# Shaping a minibinder against an Azospirillum antitoxin domain

The starting design is a 93-residue, three-helix minibinder. Its target is an antitoxin Xre/MbcA/ParS-like toxin-binding domain-containing protein from Azospirillum.

Target sequence: MSWDDFDTKRRARKGAPSDEERRAAAEARANAEMARLCAAVFATGQGRELLVALRRRTKDRVLGPDASASALFHLEGQRQLVHAIETWTADGTRTDPSDLRAGLAGTD

Starting design: SKKDKEDAKRYFAQNMKLLEMASQLVVKHGLLGTPEDAEIAALSEEHYEIGGVIESDGDVTEEEWAQLAEILKAAQKRVKKAAIKLLEAIDAQ

Co-folded model of the target and the binder:
């Protein structure tokens, strides 16, 4: 049996993906697109400055003792969004420490 | 001289490449707001300003090219030191 015959037979046996598999694949594609976009925007000099400003307004912000419960829930939603942006930016950034080490060696 | 101009542009390109990679690694590794981030950001701002002078090429005198070459050579030492500190901070995570 050739590899092509095995592969063809296996694909036919597995059938169409389940609804859950289709949903998981679509979510993965959407996350990958967000990661690519966030890296393009936020892994830059100006993007870094914007992300610091967003952190200060959300993740580093402490509400006063008179803040309502709805204000707290609102701020938590904002914190989670900024955290997602940071995670997407990190996931989409292809540069790694070995690239910087190579660059350092090339300056001499 | 022509050599000074070439040296200045070479140091600038090398420094910008290091600073761009370093800025990306600060964000990727969650180091925003650290001393390492602050050093990279300050050097990046300085080089952005130097880039404006280099882009005005025809307005730059021979003496200014020599001065830029020396400035960028000295800046490269600072950039490399800041990059090494960043790598150490990443390794410590």

Structures and outcomes alike come from a prediction model's assessment of the interface, with no laboratory measurement.

The binder sits mainly on helices 1 and 3. Its Leu18, Met21, Leu25, Ala83 and Leu87 cover a hydrophobic patch around target Pro97, Leu100 and Leu104, while its Asp37 pairs with target Arg48. Below, residues belong to the binder unless marked as the target's.

## 1. Met21 to Ile, Lys80 to Gln

Per the model, these substitutions probably do not alter affinity, and the starting design remains the current lead. Ile21 loses target Thr95 but still touches target Asp99 and Leu100. Gln80 keeps the hydrogen bond to target Thr107, which needs no positive charge.

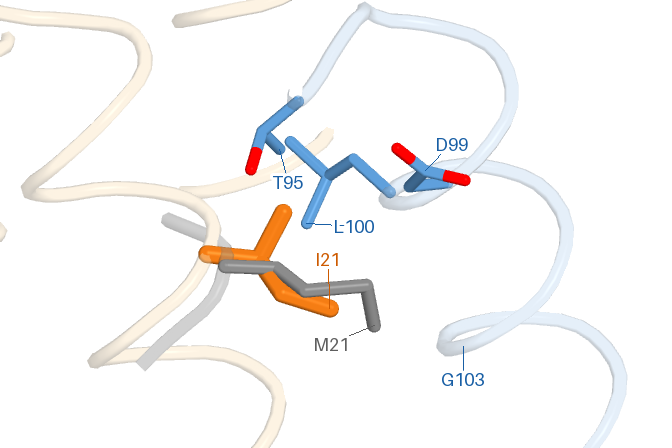
Met21 to Ile near target Thr95, Asp99 and Leu100, with the old side chain gray, the new orange and the target blue. These views use one predicted model apiece and draw its polar contacts as dashes; the text counts only contacts that most of the models share.

## 2. Ala41 to Glu, Gln76 to His, Ala83 to Met

The model suggests that this trio leaves affinity about where it was. Glu41 gains a salt bridge to target Arg48, while His76 and Met83 keep their predecessors' partners. Lys80 lets go of target Thr107, so gains and losses may cancel.

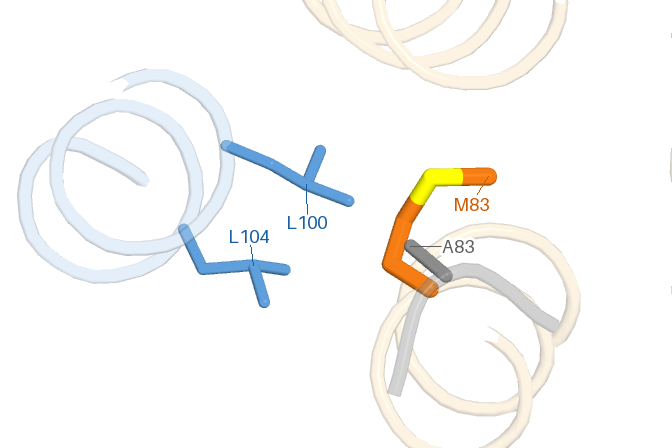
Ala83 to Met beside target Leu100 and Leu104.

## 3. Val27 to Phe, His29 to Trp, Ala83 to Tyr

This variant is predicted to bind far less tightly than the current lead. Val27 originally rests against target Arg48 and Thr89, and Ala83 against target Leu100 and Leu104. Large aromatics may crowd the interface, but the model cannot place the variant reliably.

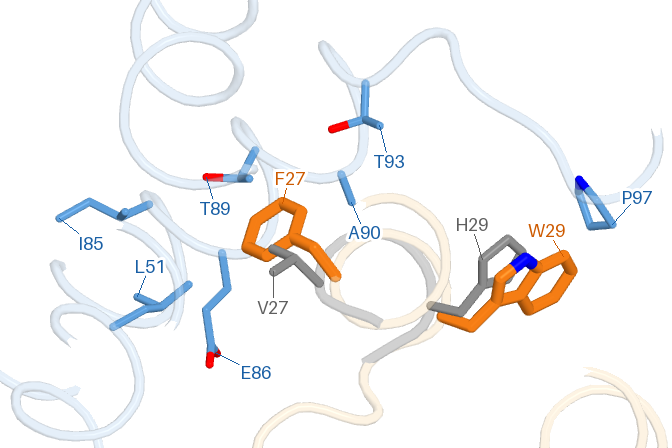
Val27 to Phe and His29 to Trp, overlaid on the earlier pose near target Thr89 and Pro97.

## 4. Gln14 to His, Leu25 to Ile

When you put these substitutions into the binder, predicted affinity falls. Gln14 originally touches target Thr107, and Leu25 nestles among target Thr95, Asp96, Pro97 and Leu100. Isoleucine branches nearer the backbone and may fit poorly, though no dependable pose confirms this.

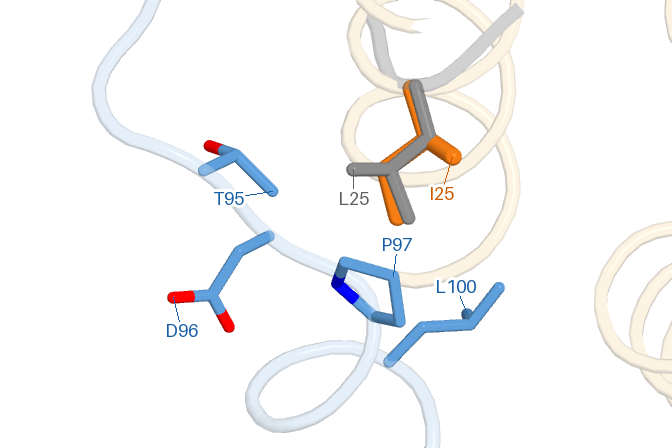
Leu25 to Ile with target Thr95, Asp96, Pro97 and Leu100.

## 5. Gln24 to Tyr, Gln76 to Arg

Note that this pair is expected to strengthen the complex greatly, making it the current lead. Tyr24 gives up a hydrogen bond to target Thr95 and lies against target Ala39, Asp91 and Thr95. Arg76 retains contact with target Thr107.

The binder also shifts, giving helix 2 new partners: Glu45 pairs with target Arg29, Glu46 meets target Trp3, and Tyr48 meets target Ala28. This broader interface plausibly explains the gain.

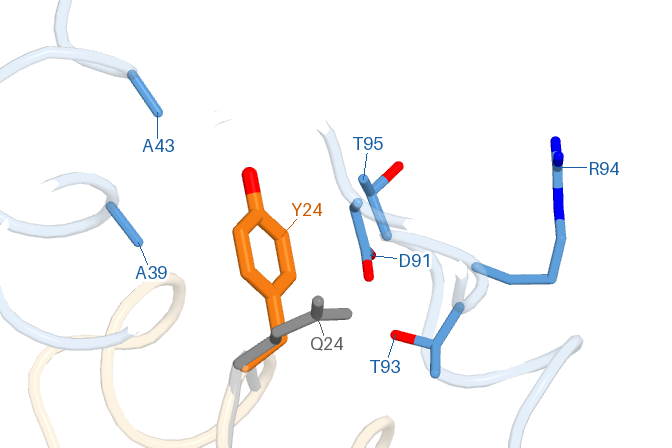
Gln24 to Tyr near target Ala39, Asp91 and Thr95, with the old binder overlaid on the new pose.

## 6. Glu46 to Gln, Leu68 to Ile

This design is likely a wash and is not kept. Gln46 still touches target Trp3, and Ile68 target Phe6. Both contacts appear to tolerate a similarly sized replacement.

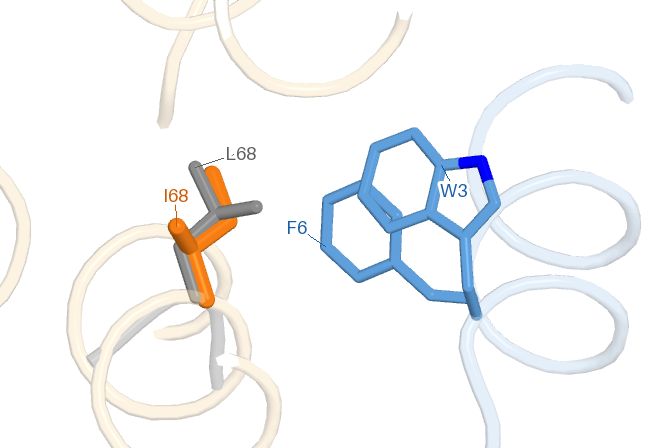
Leu68 to Ile near target Trp3 and Phe6.

## 7. Leu68 to Ile, Ile71 to Trp

Per the model, this combination probably lowers affinity. Ile71 reaches target Met1, Ser2, Trp3 and Phe6, whereas Trp71 keeps only target Ser2 and Trp3. Since design 6 tolerates Ile68, the bulky tryptophan is the likelier cause.

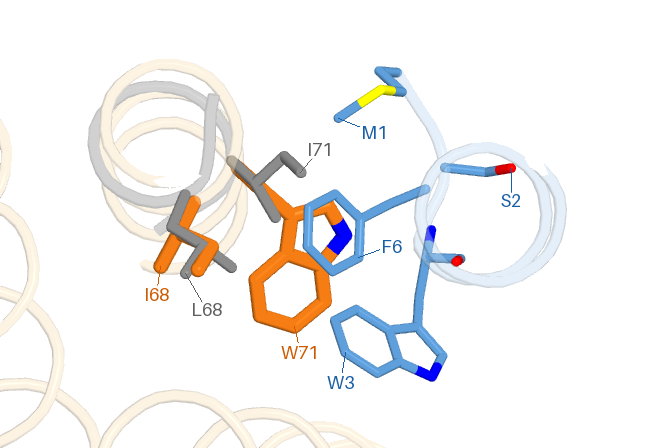
Ile71 to Trp and Leu68 to Ile near target Met1, Ser2, Trp3 and Phe6.

## 8. Tyr48 to Arg, Gly52 to Glu

The model suggests that these changes leave affinity much lower than before. Tyr48 lies across target Ala28, Arg29 and Ala32. Arg48 loses both alanines and brings a positive charge near target Arg29, which probably repels it. Glu52 merely grazes target Ala25.

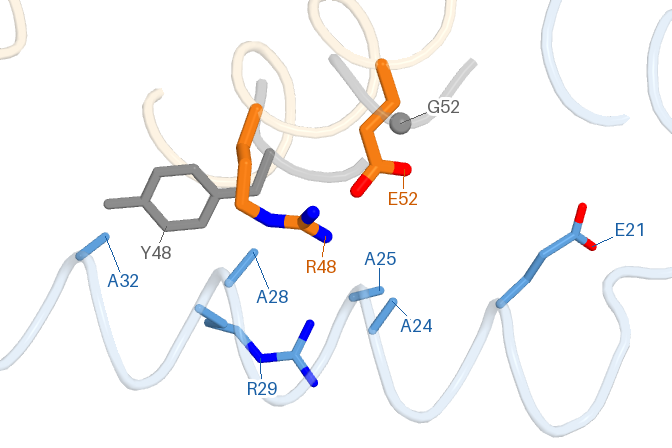
Tyr48 to Arg and Gly52 to Glu near target Ala25, Ala28, Arg29 and Ala32.

## 9. Glu20 to Tyr, Glu45 to Tyr

As modelled, this variant may well bind less tightly than the current lead. Tyr45 still touches target Arg29 but cannot reproduce glutamate's salt bridge, a plausible cost. Tyr20 adds only a glancing contact with target Ala32.

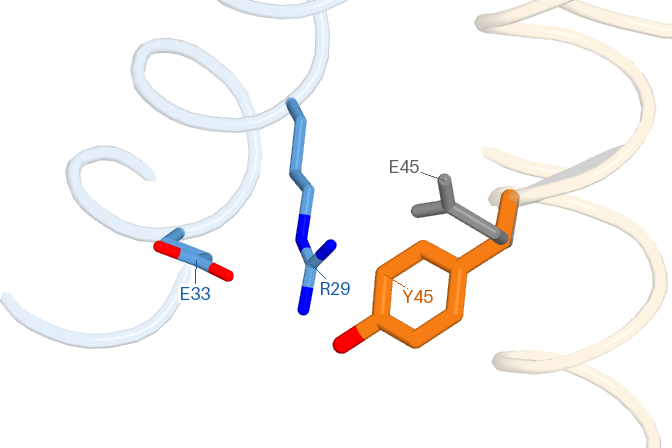
Glu45 to Tyr near target Arg29 and Glu33.

## 10. Ala13 to Pro, Ala41 to Leu

When you introduce this pair, predicted affinity rises, and the design becomes the current lead. Neither alanine has a steady target partner. Leu41 now reaches target Arg36, perhaps using the hydrocarbon part of that side chain. Pro13 stays off the interface, so its contribution is unclear.

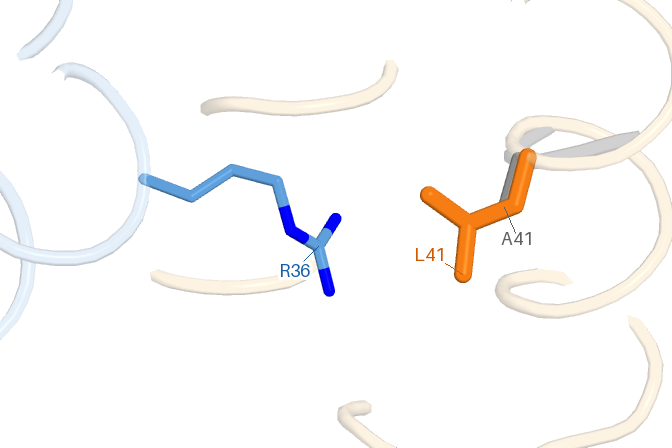
Ala41 to Leu beside target Arg36.

## 11. Ala22 to Trp, His29 to Tyr, Glu49 to Tyr

These substitutions are expected to weaken the complex. Trp22 finds no steady partner, and Tyr29 keeps the contact with target Pro97. Tyr49 trades a hydrogen bond to target Trp3 for one to target Arg29. Several contacts appear elsewhere, so the contacts do not readily explain the decline.

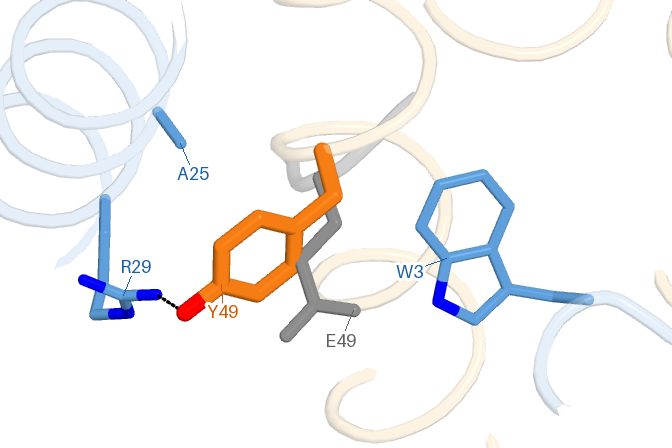
Glu49 to Tyr near target Trp3, Ala25 and Arg29.

## 12. Tyr24 to Gln, Arg76 to Gln

Undoing both substitutions of design 5 is likely a major setback. Gln24 recovers its original contacts, but the binder shifts, and Val27 leaves target Arg36, Ala39 and Ala40 for target Arg48. At least one of the replaced residues apparently supports the lead's pose.

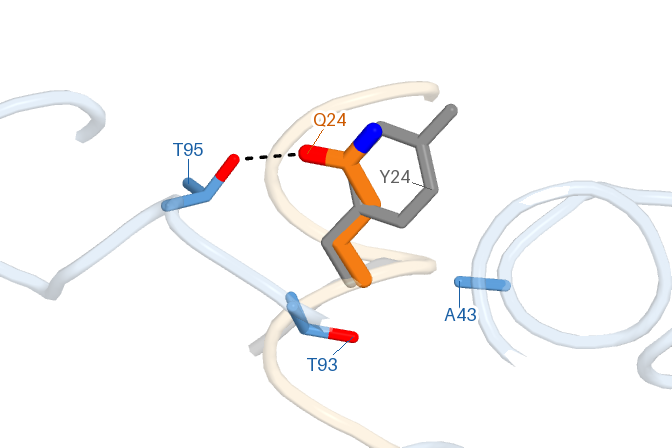
Tyr24 to Gln near target Ala43, Thr93 and Thr95, with the old binder overlaid on the new pose.

## 13. Asp37 to Gly, Glu64 to Ser

Per the model, this pair probably lowers affinity sharply. In the current lead, Asp37 forms a salt bridge with target Arg36, and Glu64 with target Arg10 and Arg13. Small neutral residues cannot replace these, a likely explanation, although the variant's pose is uncertain.

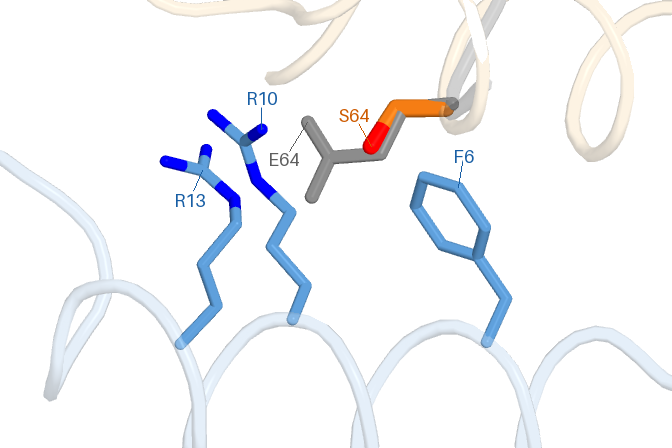
Glu64 to Ser, overlaid on the earlier pose near target Phe6, Arg10 and Arg13.

## 14. Tyr24 to Gln, Ser44 to Ala, Gln67 to Leu

The model suggests that this trio leaves affinity higher than before, so it becomes the current lead. Where Tyr24 simply rests on target Asp91 and Gly92, the Gln24 amide hydrogen-bonds to the backbone of target Asp91, Arg94 and Thr95. Leu67 keeps the contacts with target Met1 and Phe6, and probably suits their hydrophobicity better. Position 44 stays off the interface.

Unlike design 12, this one retains Arg76. That hints that the arginine supports the pose, but no variant isolates it.

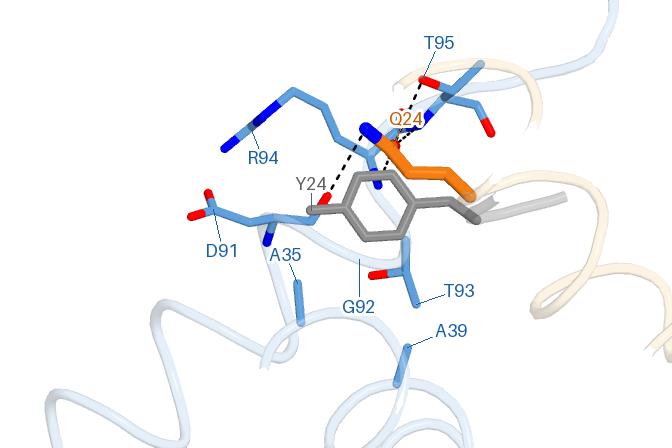
Tyr24 to Gln near target Asp91, Gly92, Arg94 and Thr95.

## 15. Met21 to Gln, Ser56 to Gly, Arg76 to Asn

In the prediction, this variant binds far less tightly than the current lead. Gln21 keeps methionine's partners but puts a polar group near target Leu100. Gly56 loses the hydrogen bond to target Arg10, and Asn76 no longer reaches target Thr107. Any of these could contribute.

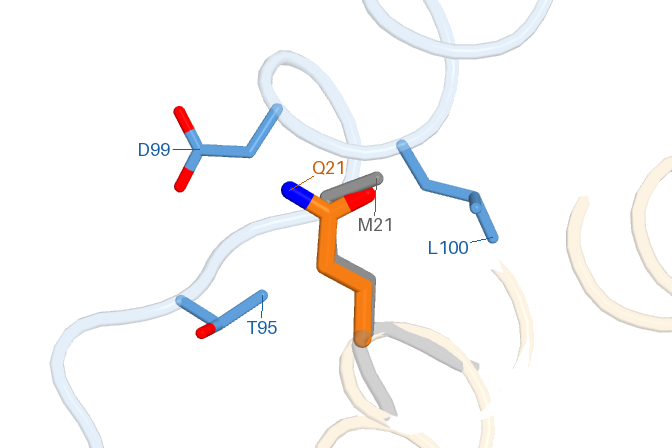
Met21 to Gln near target Thr95, Asp99 and Leu100, with the old binder overlaid on the new pose.

## 16. Gln24 to Phe, Tyr48 to Arg, Thr61 to Asp

When you make these substitutions, computed affinity falls steeply. Phe24 cannot form glutamine's hydrogen bonds, and Arg48 loses target Ala32 while again sitting beside target Arg29. A new salt bridge from Asp61 to target Arg13 apparently cannot compensate.

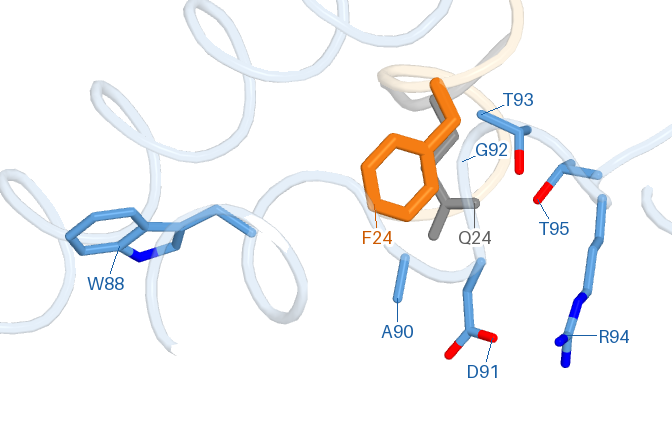
Gln24 to Phe near target Asp91, Gly92, Arg94 and Thr95.

## What this target wants from a binder

Design 14 is the best overall, predicted to be far better than the start, with a confidently modelled interface. It carries Ala13 to Pro, Ala41 to Leu, Ser44 to Ala, Gln67 to Leu and Gln76 to Arg.

Final sequence: SKKDKEDAKRYFPQNMKLLEMASQLVVKHGLLGTPEDAEILALAEEHYEIGGVIESDGDVTEEEWALLAEILKAARKRVKKAAIKLLEAIDAQ

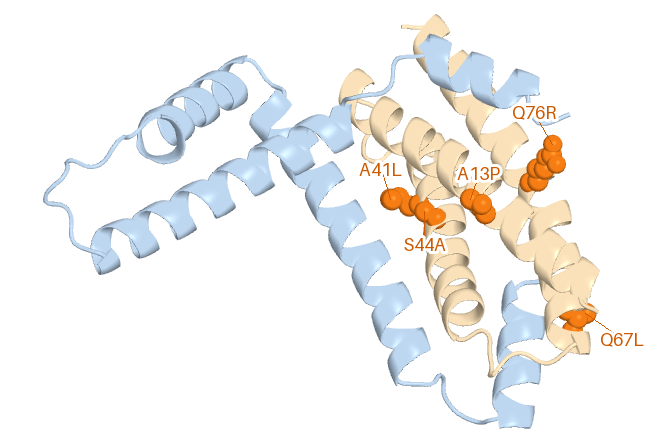
The final complex, with the target pale blue, the binder pale orange and side chains that differ from the start as orange spheres.

The predictions favor aliphatic side chains on two hydrophobic patches. Leu18, Met21, Leu25, Ala83 and Leu87 cover the region around target Leu100 and Leu104, while Ile50, Val53, Leu67, Leu68 and Ile71 surround target Trp3 and Phe6.

They also favor acids facing the target's arginines: Asp37 at target Arg36, Glu45 at target Arg29, and Glu64 at target Arg10 and Arg13. The preferred design adds leucine's reach at 41, a tyrosine over the target's alanines at 48, hydrogen-bonding residues at 24 and 56, and a long arginine at 76.

Because substitutions come in groups, individual rules remain inferences. Still, the predictions argue against removing those acids, placing a positive charge at 48, or putting large aromatics at 27, 71 and 83.